# A helical minibinder on a HIT family protein

The starting design is an 86-residue helical minibinder that lays its first two helices against a HIT family protein from an Erysipelotrichia bacterium.

Target sequence: MCVFCSIIKGDIPTNLVYEDDVVIAILDISQATKGHTLVIPKKHYVNIYDVEEETLKHMIAVCKKMAILLTDRLNADGCNIVSNNNEAAGQAVGHIHFHVIPRYVGDDYYIRGQVHDYDLKEILAKITK

Starting binder: GEEEEREELERYMKTMSELEQDLIEDIRKKKNKPQAQNILDEESDLLILLVKSQIDSYDEENQKELKEFLKDMEEAFEEVREELKQ

Computed backbone of the complex, before any changes:
Amino acid sequence: MCVFCSIIKGDIPTNLVYEDDVVIAILDISQATKGHTLVIPKKHYVNIYDVEEETLKHMIAVCKKMAILLTDRLNADGCNIVSNNNEAAGQAVGHIHFHVIPRYVGDDYYIRGQVHDYDLKEILAKITK
Amino acid sequence: GEEEEREELERYMKTMSELEQDLIEDIRKKKNKPQAQNILDEESDLLILLVKSQIDSYDEENQKELKEFLKDMEEAFEEVREELKQ
Repeated sequence: MCVFCSIIKGDIPTNLVYEDDVVIAILDISQATKGHTLVIPKKHYVNIYDVEEETLKHMIAVCKKMAILLTDRLNADGCNIVSNNNEAAGQAVGHIHFHVIPRYVGDDYYIRGQVHDYDLKEILAKITK
Repeated sequence: GEEEEREELERYMKTMSELEQDLIEDIRKKKNKPQAQNILDEESDLLILLVKSQIDSYDEENQKELKEFLKDMEEAFEEVREELKQ
């Protein structure tokens, strides 16, 4: 049993933003920023590696709708769309979901990677062989 | 009415109990993996927040029962958290 499947069944109350035959969009209860929204397919897939391509295309289209809606209604200055796939990337719930995170100048949400001196030709050769 | 509210509460607590049990079982299967602690913390926090968000939706008697359920859930997660430290 999965918490998102329980939400989709109606067993757990939620703050619904959008719904169609394929997905729901709900407010993330943590609200990393004001308006932080999740786009979740009604069918259970674990993450990007097992989701059907047409469902994935629809999910990203809804993310666009949410980004525009949230920007217009909450006066956001930007938006992140995030997919966490597997534990190393911070996936906790094993049901695919995209985060739509409104951003505001001066907010406290932070994503930053470090710069490394990796050999790009070596990496490219491994990917394309 | 009061009967509908009681039935709704019972269904809700059953759903949350099943999610709690599934999470605990999944974490115990992963106890030797370095990510198990983070997964437990994130998913248990979600379940706790969901239960807390529903308390005010019920009358005083049902709030008391849901608060007891929440306390039991928190204790169960703390017990598993201690298991991971071993």

On the binder's first helix, Tyr12, Thr15, Met16, Leu19 and Asp22 meet the target's N-terminal region, from Met1 to Pro13. The second helix runs from target Glu87, past Ala92 and Val93, to Val3, Ile29, Ile12 and Pro13.

All structures and binding outcomes here are computational estimates, and none has been measured. Each step mutates the binder and is compared with the current lead, initially the starting design.

## The middle of the second helix and its neighbors

The first step mutates Leu46 to Met, and predicted binding is improved. Leucine rests against target Val3, while methionine keeps that contact and also reaches target Val93. Binder Ile39 picks up target Ala92 as well. A longer, flexible nonpolar chain seems suited to the space between the valines, and this design becomes the current lead.

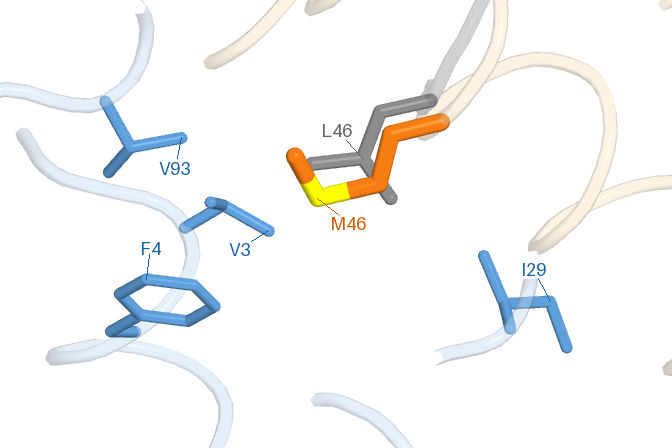
Leu46 to Met near target Val3, Ile29 and Val93, with the old side chain gray, the new one orange and target residues blue. Only one of the repeated predictions is pictured each time, with dashes for its possible hydrogen bonds; only those that persist from model to model count as bonds in the text.

Tyr12 to Phe, Gln35 to Asn, Leu49 to Val and Leu50 to Gln together rank far worse. Phe12 adds target Ile12, Asn35 hydrogen-bonds to target Glu87, and Val49 stays on target Ile29. However, Gln50 trades target Ile12 for Val3, binder Ile39 loses its contacts, and a salt bridge from binder Lys30 to target Glu87 disappears. No single mutation can be assigned the loss.

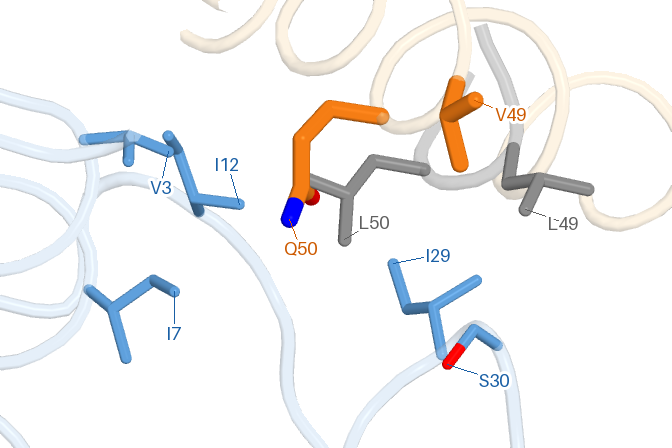
Leu50 to Gln and Leu49 to Val, with target Val3, Ile12, Ile29 and Ser30.

The next step combines Glu18 to Tyr, Leu19 to Met, Glu42 to Leu and Leu47 to Met, and is far inferior by the score. The complex cannot be placed reliably, so the new contacts are unknown. Of the replaced residues, Leu19 had covered target Met1, Cys2 and Val3, and Glu42 had touched target Ala92.

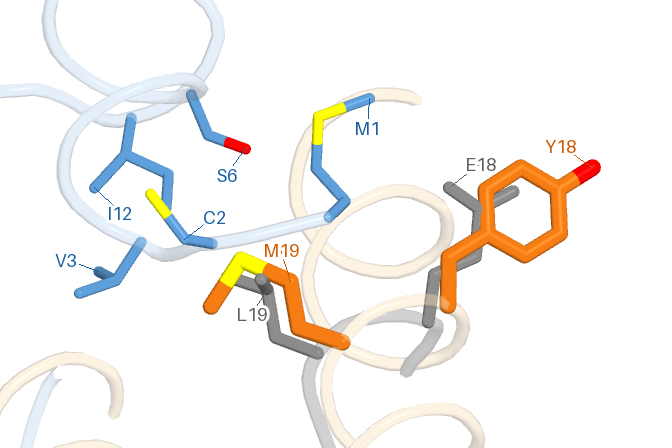
Leu19 to Met and Glu18 to Tyr, with target Met1, Cys2 and Val3.

Leu50 to Phe, made alone, ranks worse. The ring retains leucine's contact with target Ile12 and adds Val3, Ile7 and Ile29. Touching more residues does not ensure a better fit, and this aliphatic patch may prefer leucine's shape to a rigid ring.

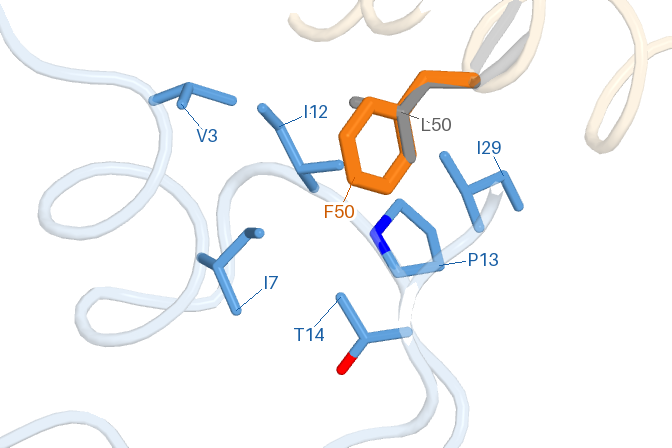
Leu50 to Phe among target Val3, Ile7, Ile12 and Ile29.

## The rim and the Ala92 loop

With Glu18 to Asp, predicted binding is essentially unchanged. Neither acid makes a lasting target contact here, which probably explains the tolerance. The lead keeps Glu18.

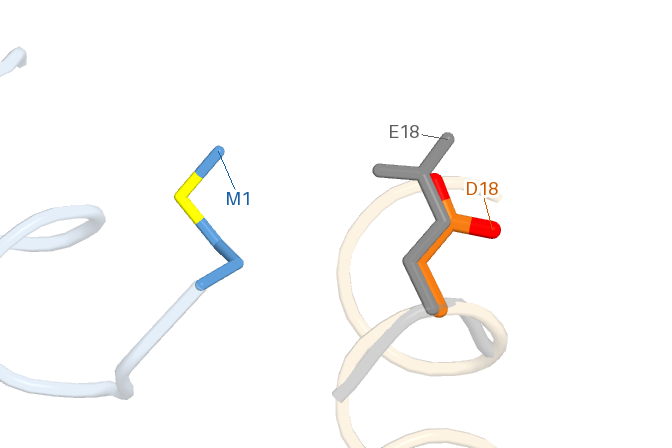
Glu18 to Asp near target Met1.

Glu42 to His is inferior by the score. Both side chains lie against target Ala92, so the contacts do not explain the difference.

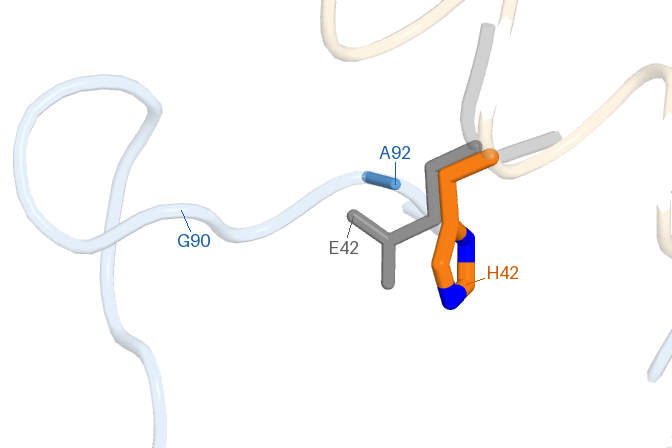
Glu42 to His beside target Gly90 and Ala92.

Mutating Glu43 to Val ranks better. Glutamate had touched target Val93, whereas valine sits against Ala92. Binder Tyr12 gains target Ile12 and binder Leu50 gains target Ile29, although Met46 gives up target Val93. Removing a charge from beside a nonpolar loop plausibly helps. Val43 joins Met46 in the current lead.

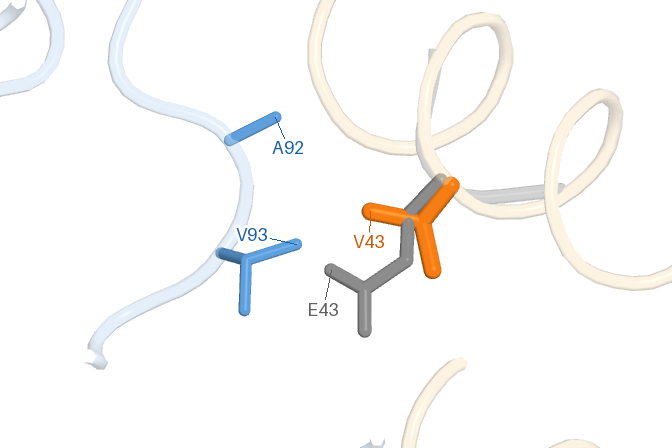
Glu43 to Val beside target Ala92 and Val93.

## Around target Ile29 and the N terminus

Met16 to Val, Lys30 to Asn, Ser53 to Met and Gln54 to Trp together reduce predicted binding. Met53 settles against target Ile29, Trp54 remains on target Pro13, and binder Arg11 gains a hydrogen bond to the backbone of target Gly10. Against this, the shorter Val16 leaves target Ile12, and neutral Asn30 cannot keep the salt bridge to target Glu87. Binder Ile39 and Leu50 also lose contacts. The losses may outweigh the gains, but their separate effects are unknown.

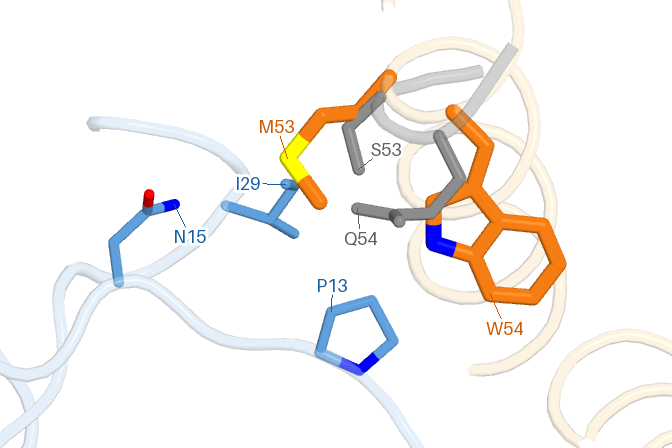
Gln54 to Trp and Ser53 to Met, with target Pro13, Asn15 and Ile29.

Met46 to His ranks far worse. Histidine leaves target Val3, touches Ile29 and forms a hydrogen bond to Asp28. Since both leucine and methionine cover Val3, the likely lesson is that a polar bond compensates poorly for this nonpolar contact.

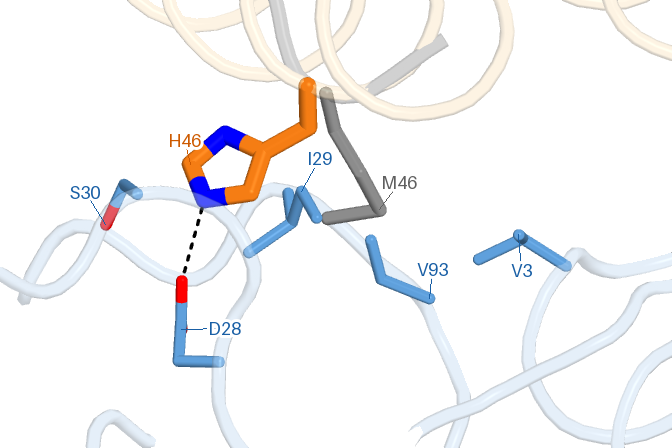
Met46 to His among target Val3, Asp28, Ile29 and Val93.

Predicted binding is greatly reduced by the combination of Leu19 to Phe, Asp22 to Pro, Glu42 to Asp and Leu49 to Tyr. Phe19 extends leucine's footprint to target Ser6 and Ile12, and Tyr49 stays on target Ile29. Pro22 loses the hydrogen bond to the backbone of target Met1, and the shorter Asp42 no longer reaches target Ala92. Proline may also distort the first helix, though this step cannot single it out.

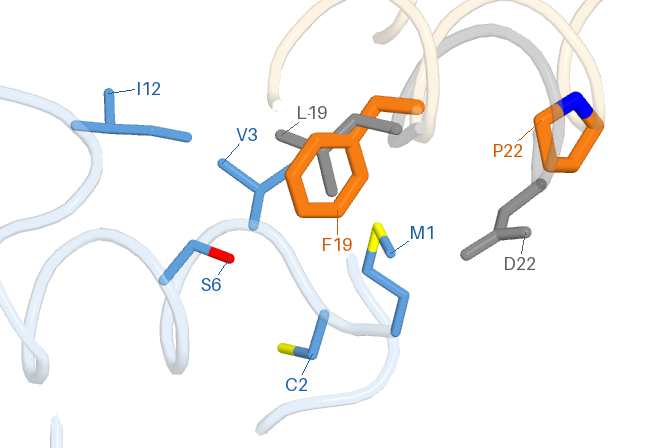
Leu19 to Phe and Asp22 to Pro, with target Met1, Cys2, Val3, Ser6 and Ile12.

## The ends of the interface

Tyr12 to Phe, Gln35 to Ile, Ser53 to Ala and Asp59 to Ser are jointly superior by the score. Phe12 keeps target Pro13 but loses Ile12, and Ile35 touches target Glu87 as glutamine did. Ala53, like serine, only grazes target Ile29, and position 59 stays clear of the target. The contacts offer no clear explanation. Less polar side chains at the interface, or alanine's liking for helices, could contribute. All four mutations enter the current lead.

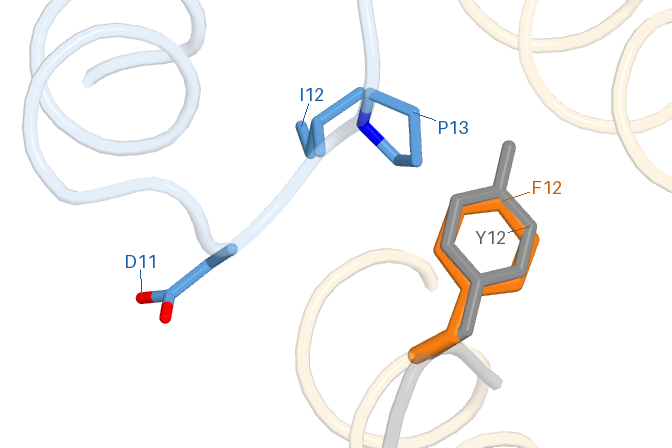
Tyr12 to Phe beside target Asp11, Ile12 and Pro13.

## The patch at target Val3 and Ile12, and the outer surface

Leu19 to Ile, Ile39 to Leu, Leu49 to Ile and Leu50 to Asp rank far worse as a set, and the prediction yields no trustworthy binding arrangement. Three mutations change the branching of side chains that touched the target. The fourth puts a charge where leucine met target Ile12 and Ile29. That charge is a plausible cause, but it is not isolated.

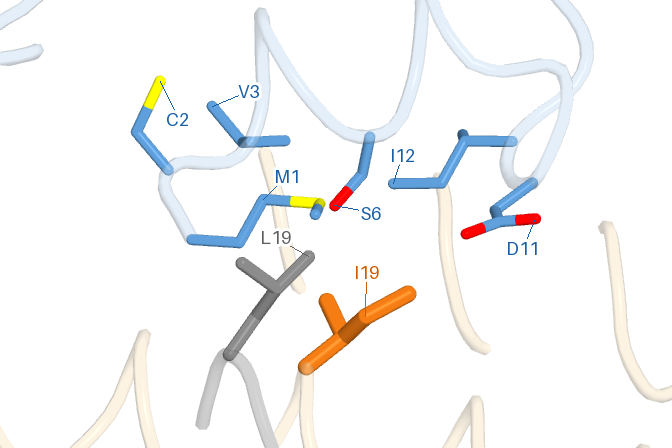
Leu19 to Ile, with target Met1, Cys2, Val3 and Ile12.

A step carrying Ser17 to Ala, Glu18 to Asp, Leu50 to Gln and Lys85 to Ala is inferior by the score. Positions 17 and 85 make no stable target contact. Glu18 touches target Met1 in the current lead, and aspartate only brushes it. Gln50 retains target Ile12 and Ile29 but brings a polar amide to them, making it the likeliest suspect.

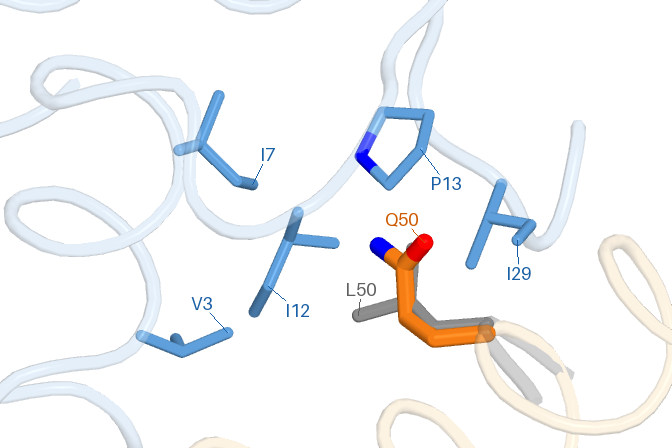
Leu50 to Gln among target Val3, Ile12, Pro13 and Ile29.

Arg6 to Lys ranks about the same as the lead. Both residues are positive and neither engages the target, so little change is expected. Arg6 stays.

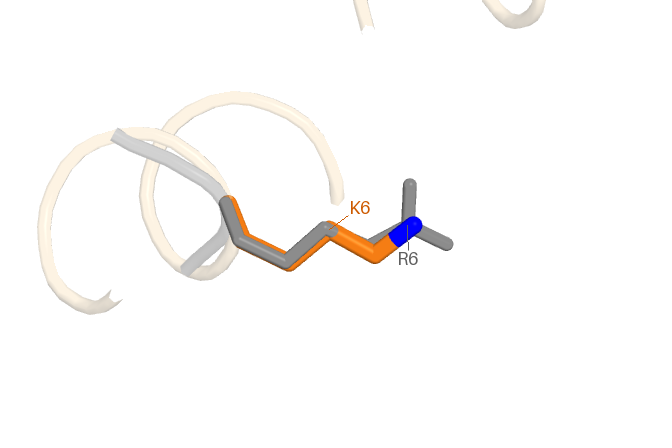
Arg6 to Lys, with no target residue close enough to be drawn.

Glu18 to Asp, Glu20 to Ala, Gln21 to Glu and Lys85 to Glu likewise leave predicted binding about unchanged. Asp18 keeps the contact with target Met1, and the other positions have no settled target partner. None is carried forward. The tolerance of Asp18 here strengthens the suspicion that Gln50 caused the earlier decline.

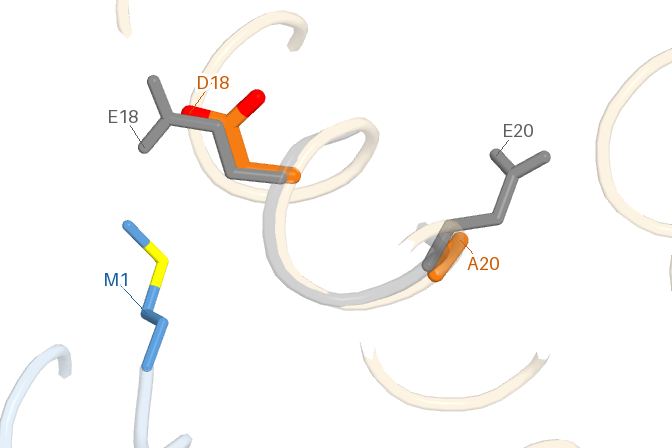
Glu18 to Asp and Glu20 to Ala, with target Met1.

Leu19 to Phe, Val43 to Phe, Leu49 to Ala and Leu50 to Met are together far inferior by the score. Phe19 again spreads to target Ser6 and Ile12, Phe43 adds target Val3 and Val93, and Ala49 still touches target Ile29. Met50 abandons target Ile12 and Ile29 for Val3, and binder Asp22 loses its hydrogen bond to target Met1. The two rings may crowd the area around Val3 and displace the helices.

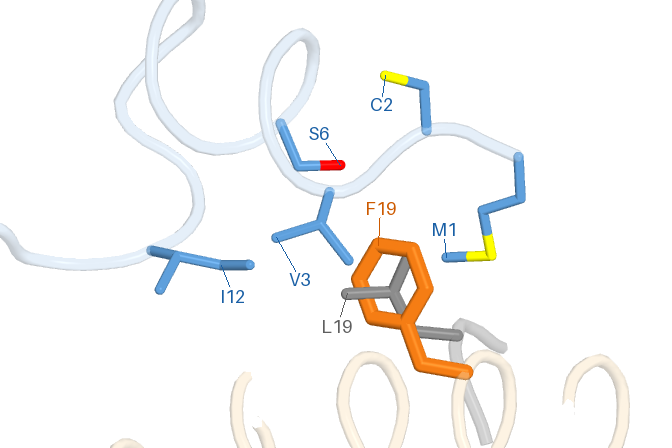
Leu19 to Phe, with target Met1, Cys2, Val3, Ser6 and Ile12.

Leu50 to Glu reduces predicted binding. Glutamate still touches target Ile12 and Ile29, but binder Met46 loses a contact with target Ile29. Holding a carboxylate against nonpolar side chains probably costs hydration without offering a partner in return. With the phenylalanine result, this suggests that both polarity and shape matter here.

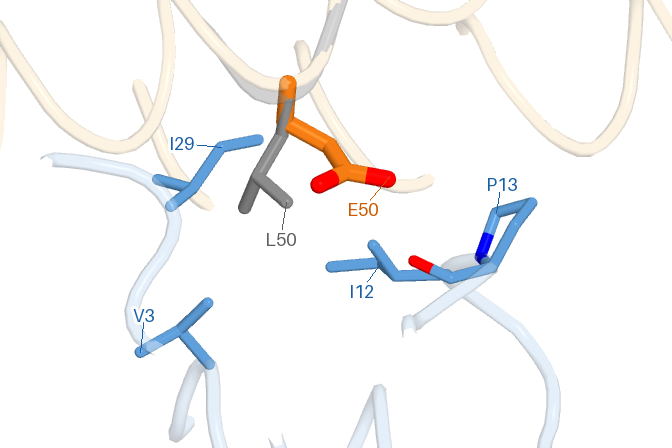
Leu50 to Glu among target Val3, Ile12, Pro13 and Ile29.

Thr15 to Asn ranks worse. Threonine lies against target Asp11 and Ile12. Asparagine gains a hydrogen bond to the Asp11 backbone but loses Ile12, while binder Leu19 loses target Cys2. The new bond seems a poor exchange for the nonpolar contact that threonine's methyl group can provide.

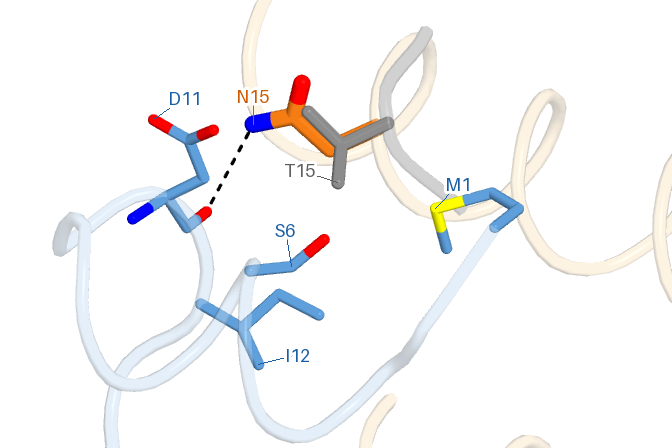
Thr15 to Asn, with target Met1, Ser6, Asp11 and Ile12.

## The complete interface

The best design carries Leu46 to Met, Glu43 to Val, Tyr12 to Phe, Gln35 to Ile, Ser53 to Ala and Asp59 to Ser. It ranks far better than the start, and its interface is predicted with confidence.

Final binder: GEEEEREELERFMKTMSELEQDLIEDIRKKKNKPIAQNILDEVSDMLILLVKAQIDSYSEENQKELKEFLKDMEEAFEEVREELKQ

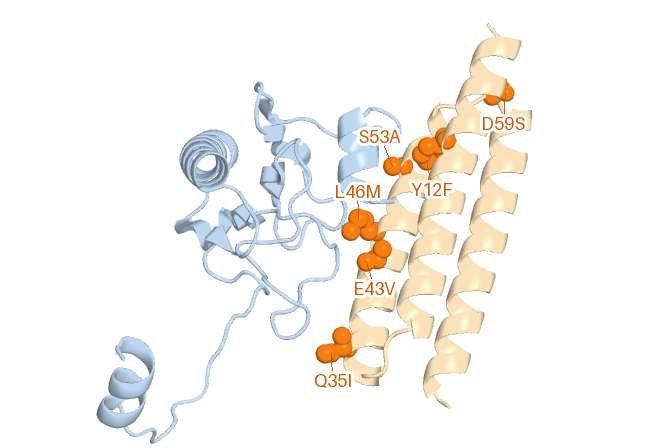
The whole final complex, with the target pale blue, the binder pale orange and the side chains that differ from the start as orange spheres.

The predictions favor well-fitted nonpolar side chains over target Val3, Ile12, Ile29 and Ala92. Single mutations give the clearest support: flexible methionine at binder position 46, small nonpolar valine at 43, leucine at 50 and threonine at 15. Glutamate is preferred to histidine at 42, for unclear reasons.

Support is less direct for binder Met16, Leu19, Ile39 and Leu49, which change only in groups that rank worse. The same holds for the polar anchors, binder Asp22 at the target Met1 backbone and binder Lys30 at target Glu87. Binder Phe12, Ile35, Ala53 and Ser59 are favored only as a set, while the changes tried at 6, 20 and 21 appear tolerated.

The predictions argue against charge or an aromatic ring at position 50, against histidine at 46, and against trading nonpolar contact for a new hydrogen bond. On this target, a side chain's fit appears to matter more than how many residues it reaches.